Engineer: How does a binder grip a surface where hydrophobic strand residues lie among charged side chains? The target is the Streptomyces immunity protein Imm1: MTHDDDGRTTFLFYAPEREPHAWGLDLAALGEALRESFSEVRYKVRQDRTHQGEPYLSFWAATDEGTEYDGTATVHGRDCVMLADTTAGEAAPFLLWLRDTYLPTPDLVRFSSESAVEQGIETDWRLPADGDTARVADELRHHLSVMEGA

The starting design is a 91-residue minibinder: HNYTFKDVVELLKDAPPPARMLLFMLAPQMMALVDDKDEAEDKEASRRDFANLKRRFNKVLEVLVNAGKLSDDKASKLAAFADQLEKELNA

This is the structural model for those sequences.
């Protein structure tokens, strides 16, 4: 039996609590890095309607295999990238890119999910600092499995 | 009265990080739908997307209130922010 029907959720990926800006996240630079790494990318750095708030990045990216990522990135509070309406299997290649290609070292990713938030769970999970896409996908699936049992 | 995203950030400053960060994603997505409303090719789809975002936003507020992590007063103001945006979307 395949994992084609993995649960869909929003995953939240962010810098560690003690090093909230360790990603050195620059929103326009992230947009360009996505454009360099993915087959199709659209992004826009947006401002608050008042022009007094923090900017954020809206992006859409697609792979040659047809996987699509719909995401948002912010630097407010913690460097953060969020992938909306995705599965563990779909998100894992994006995370491998984030961990190994974009970020300065591979141990800087913590994560949670909308599923965890809806259950009041406040624990930051740690993304594996090594291993391939399958290892990352398994950790995301494990997270969701624990959230379902909570 | 009119709440801004700056007000959202201030109202949520003490909220637990995962919930706070999710709300900081959902609020901008609602705002973007309002900002882009005149350029939307399918306005019915935009209203449906907004309703989904608002439902998820309000669910998180409910979770925070039930856990004692957000006061009823602050939750009411955040809900009003989402309601204000919906009114603007449908104007």
């Amino acid at each position: 039996m395949t994992h084609d029907d993995d649960g869909r959720t929003t995953f939240l990926f962010y810098a560690p609590e003690r090093e909230p800006h360790a990603w050195g996240l620059d929103l326009a630079a992230l947009g360009e890095a996505l454009r360099e790494s993915f087959s199709e990318v659209r992004y826009k750095v947006r401002q608050d309607r008042t022009h007094q708030g923090e900017p954020y990045l809206s992006f859409w990216a697609a792979t040659d295999e047809g996987t699509e990522y719909d995401g948002t990135a912010t630097v407010h509070g913690r460097d953060c990238v969020m992938l909306a309406d995705t599965t563990a299997g779909e998100a894992a290649p994006f995370l491998l890119w984030l961990r190994d290609t974009y970020l300065p070292t591979p141990d800087l990713v913590r994560f949670s999910s909308e599923s965890a938030v809806e259950q009041g769970i406040e624990t930051d999970w740690r993304l594996p600092a090594d291993g391939d896409t399958a290892r990352v996908a398994d950790e995301l699936r494990h997270h969701l499995s624990v959230m379902e049992g909570a | 009265h009119n709440y801004t995203f700056k007000d959202v950030v201030e109202l949520l400053k003490d909220a637990p990080p995962p919930a706070r960060m999710l709300l900081f994603m959902l609020a901008p997505q609602m705002m973007a739908l309002v900002d882009d409303k005149d350029e939307a090719e399918d306005k019915e789809a935009s209203r449906r997307d907004f309703a989904n975002l608002k439902r998820r936003f309000n669910k998180v507020l409910e979770v925070l209130v039930n856990a004692g992590k957000l006061s009823d007063d602050k939750a009411s103001k955040l809900a009003a922010f989402a309601d204000q945006l919906e009114k603007e979307l449908n104007a």

Analyst: It has to cover nonpolar surface without leaving buried charges unpaired. However plausible, the structures and binding effects discussed here are only computed predictions, not measurements.

Engineer: Binder M25, in helix 2, rests against target T72 and M82. Would M25->L be worth keeping?

Analyst: Not especially; predicted binding barely changes. Leucine reaches the same residues, so either hydrophobic side chain seems to serve. The starting design remains the parent, the best design so far.

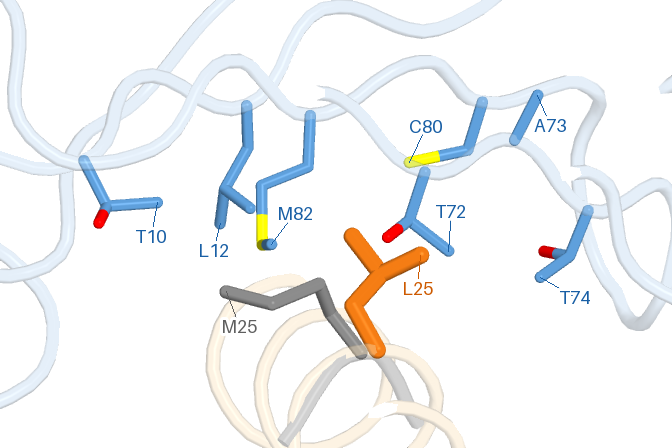
M25->L near target T72 and M82, with the old side chain gray, the new one orange and target residues blue. Dashes in these pictures mark polar contacts in a single prediction; some don't hold up in repeat predictions, and the text doesn't count them.

Engineer: Binder D35, in helix 2, only grazes target R49. What does D35->W do to complex formation?

Analyst: It is predicted to leave it essentially unaffected. Tryptophan lies against target D48 and R49, but binder T4 loses target T50, possibly offsetting the gain.

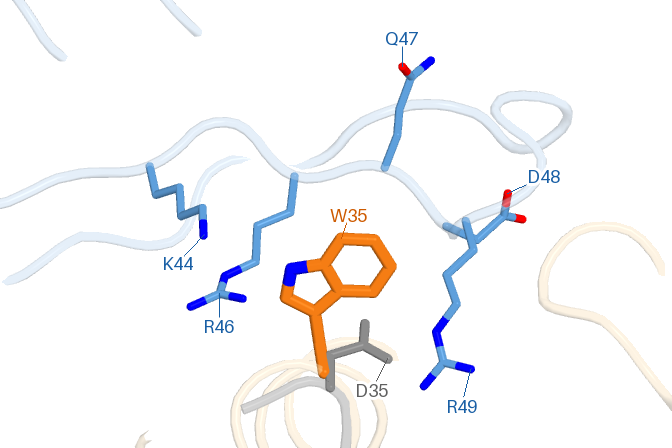
D35->W beside target R46, D48 and R49.

Engineer: Binder P18, in helix 2, sits against target S112 and E122. Is it true that P18->F would impair recognition?

Analyst: True, recognition is predicted to suffer. Phenylalanine adds target Y14, T123 and D124, and the binder backbone at F18 and A19 hydrogen-bonds to target E122. However, binder K69 loses its salt bridge to that glutamate. Losing proline's rigidity may outweigh the added contacts.

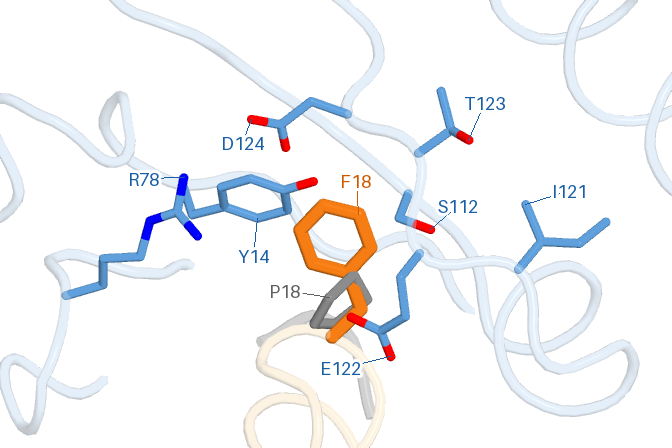
P18->F among target Y14, S112, E122 and D124.

Engineer: Binder E88, in helix 4, forms a salt bridge with target R49. How does E88->Q stack up against the parent?

Analyst: Roughly level in predicted binding. Glutamine hardly reaches R49, suggesting that the bridge contributes little. Elsewhere, binder F5 gains target E54, while binder M25 and K59 lose target T72 and E118, respectively.

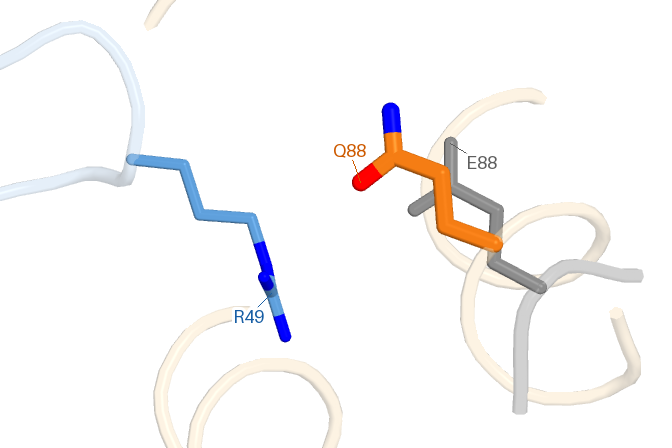
E88->Q beside target R49.

Engineer: Back to binder D35 and its glancing contact with target R49. The D35->E variant and the parent bind about equally: true or false?

Analyst: True, as modelled. The longer acid forms a salt bridge with target R46, but the cost of shedding water may cancel the attraction.

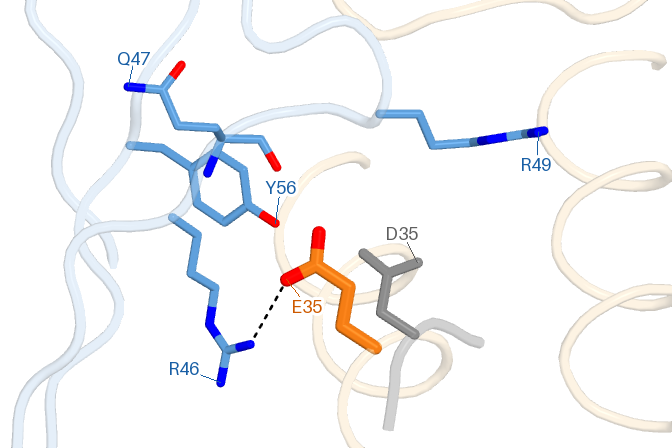
D35->E near target R46 and R49.

Engineer: Binder K59, in helix 3, lies against target E118. Does K59->Q disrupt association?

Analyst: Yes, association is predicted to weaken. Glutamine scarcely meets E118, and binder T4 loses target T50. Lysine's length and positive charge probably suit this acidic target helix better.

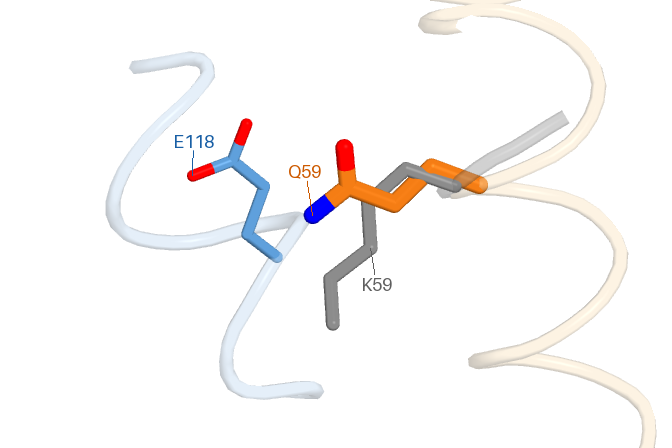
K59->Q beside target E118.

Engineer: Binder A32, in helix 2, touches target R46. If A32->E were adopted, would it be worth keeping?

Analyst: Yes, predicted binding improves, and this variant becomes the parent. Glutamate still lies against R46, now forming a salt bridge with it and a hydrogen bond to target S58. It probably helps by adding charge complementarity to an existing contact.

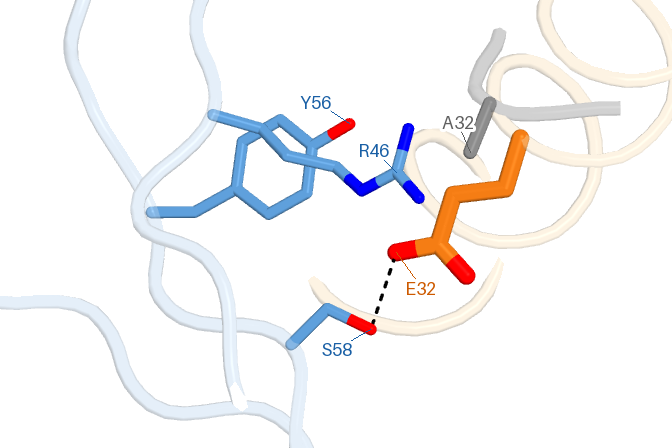
A32->E with target R46, Y56 and S58.

Engineer: Binder L22, in helix 2, nestles against target L12, E114 and V117. Predict the effect of L22->E on complex formation.

Analyst: It is predicted to be strongly disfavoured. Glutamate keeps E114 and V117 but loses L12, and binder M25 loses target T72. Placing an acid on a partly nonpolar patch, close to the like charge of E114, is probably costly.

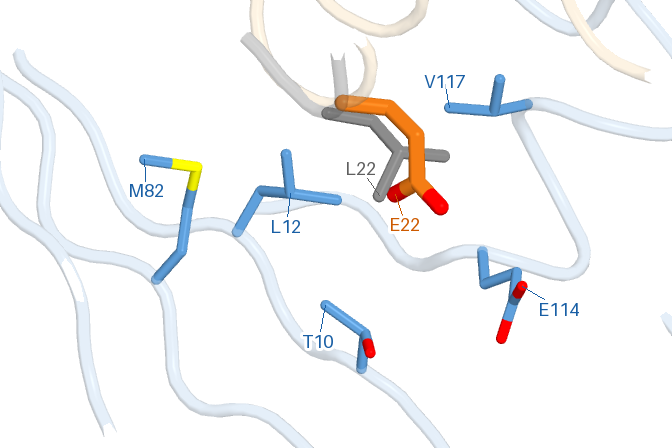
L22->E among target L12, E114 and V117.

Engineer: L22->G removes that same leucine's side chain from target L12, E114 and V117. It would impair recognition: true?

Analyst: True, computed recognition is far worse. Glycine only brushes L12, although binder M25 now reaches that residue. Since this substitution adds no charge, the two trials together suggest that leucine's hydrophobic bulk itself matters.

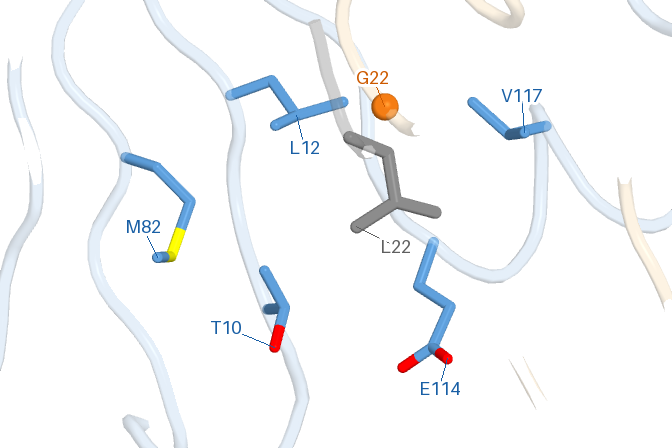
L22->G among target L12, E114 and V117.

Engineer: Binder P16, in a loop, contacts target E122. How does P16->M compare with the parent?

Analyst: It falls behind in predicted binding. Methionine still touches E122, but binder L22 loses target L12. Proline may hold the loop in a shape that seats helix 2.

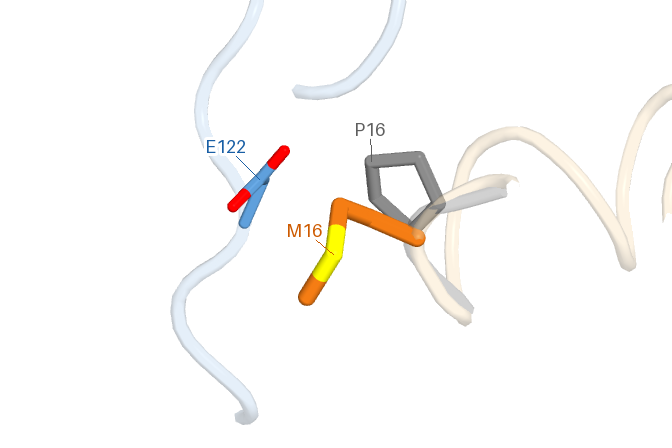
P16->M beside target E122.

Engineer: Binder V9, in helix 1, meets target E54 and H76. The claim is that V9->A binds about as well as the parent. True or false?

Analyst: True, the predictions put them about equal. Alanine keeps H76 and gives up E54, so the latter contact looks dispensable.

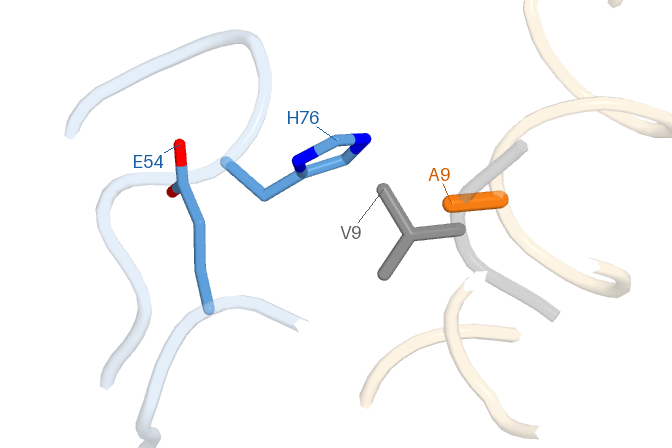
V9->A near target E54 and H76.

Engineer: Binder R56, in helix 3, hydrogen-bonds to target T10 and forms a salt bridge with target E114. Does R56->K disrupt association?

Analyst: Yes, modelled association is weaker. Lysine lies against E114 and keeps the bridge, but loses the bond to T10. Arginine's branched, hydrogen-bonding head apparently offers more here than charge alone.

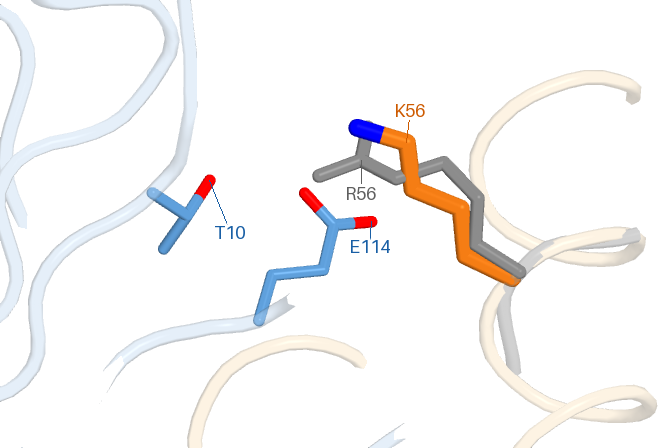
R56->K with target T10 and E114.

Engineer: Binder K69, in a loop, makes a salt bridge with target E122. Would K69->N be worth adopting?

Analyst: Not especially; expected binding barely moves. Asparagine hydrogen-bonds to E122, so a neutral polar partner seems sufficient.

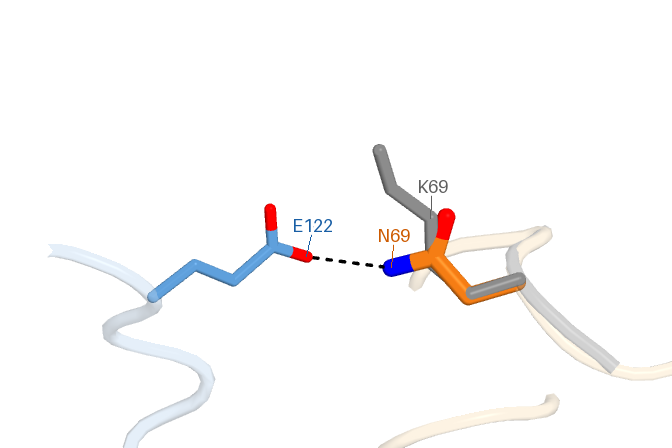
K69->N beside target E122.

Engineer: Binder P28, in helix 2, rests on target Y56. What is the forecast for complex formation with P28->Y?

Analyst: It is predicted to be favoured, and the substitution joins A32->E in the parent. Tyrosine keeps Y56 and adds both packing and a hydrogen bond with target T74. Binder T4 also meets target Q52, while binder F5 gains target G53 and a backbone-to-backbone hydrogen bond with target H51. The benefit may come from the ring's reach, from removing a proline within the helix, or from those distant contacts.

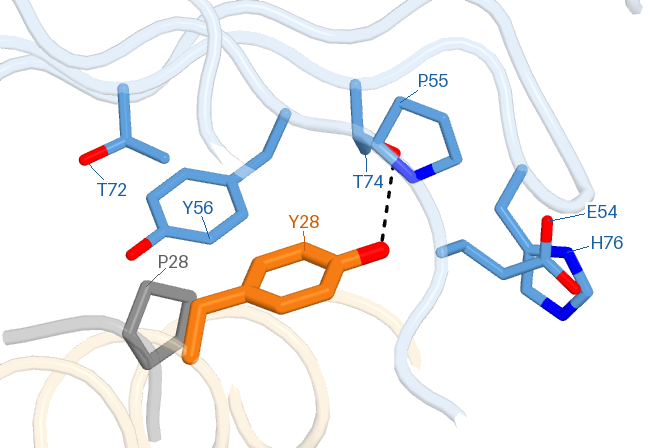
P28->Y near target Y56, T74 and H76.

Engineer: Binder Q29, in helix 2, skims target T72 and M82. Is it true that Q29->R would impair recognition?

Analyst: Not true; predicted recognition stays steady, so the parent stands. Arginine forms a salt bridge with target D70 and a hydrogen bond to T72. Meanwhile, binder M25 loses target A73 and T74, and binder F5 loses target E54, perhaps an even trade.

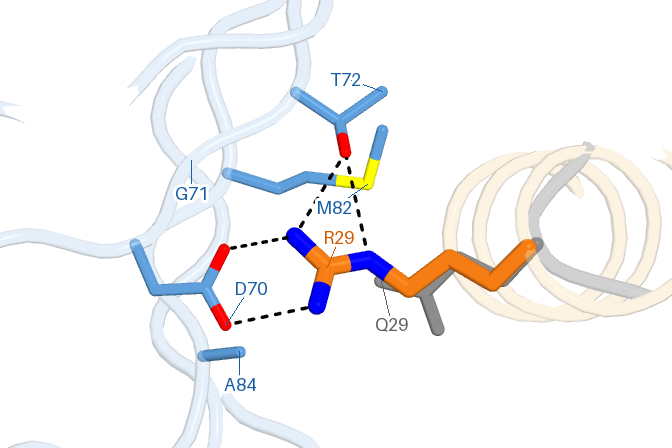
Q29->R near target D70, T72 and M82.

Engineer: Which design is best overall?

Analyst: The one carrying A32->E and P28->Y, which has a confidently modelled interface and is predicted to bind far better than the start: HNYTFKDVVELLKDAPPPARMLLFMLAYQMMELVDDKDEAEDKEASRRDFANLKRRFNKVLEVLVNAGKLSDDKASKLAAFADQLEKELNA

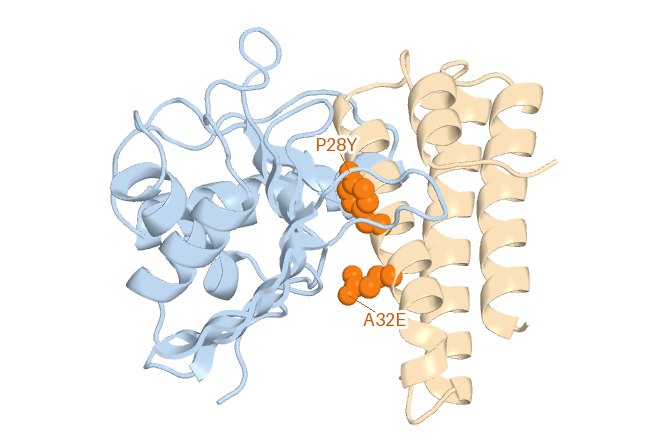
The final complex, with the target pale blue, the binder pale orange, and binder Y28 and E32 as orange spheres.

Engineer: What does this target want from a binder?

Analyst: The predictions favour an interface carried by binder helix 2. Position 22 needs hydrophobic bulk against target V117, position 25 accepts methionine or leucine against target M82, and tyrosine at 28 spans target Y56 and T74. Around that core, they favour matched charges: binder glutamate at 32 for target R46, arginine at 56 for target E114, and lysine at 59 beside target E118.

They also favour keeping binder prolines 16 and 18 near target E122, where the larger replacements tried fare worse. Above all, avoid an acid or glycine at binder position 22. The substitutions tried at binder positions 9, 29, 35, 69 and 88 make little difference, so an extra contact or salt bridge is not in itself a reason to expect tighter binding.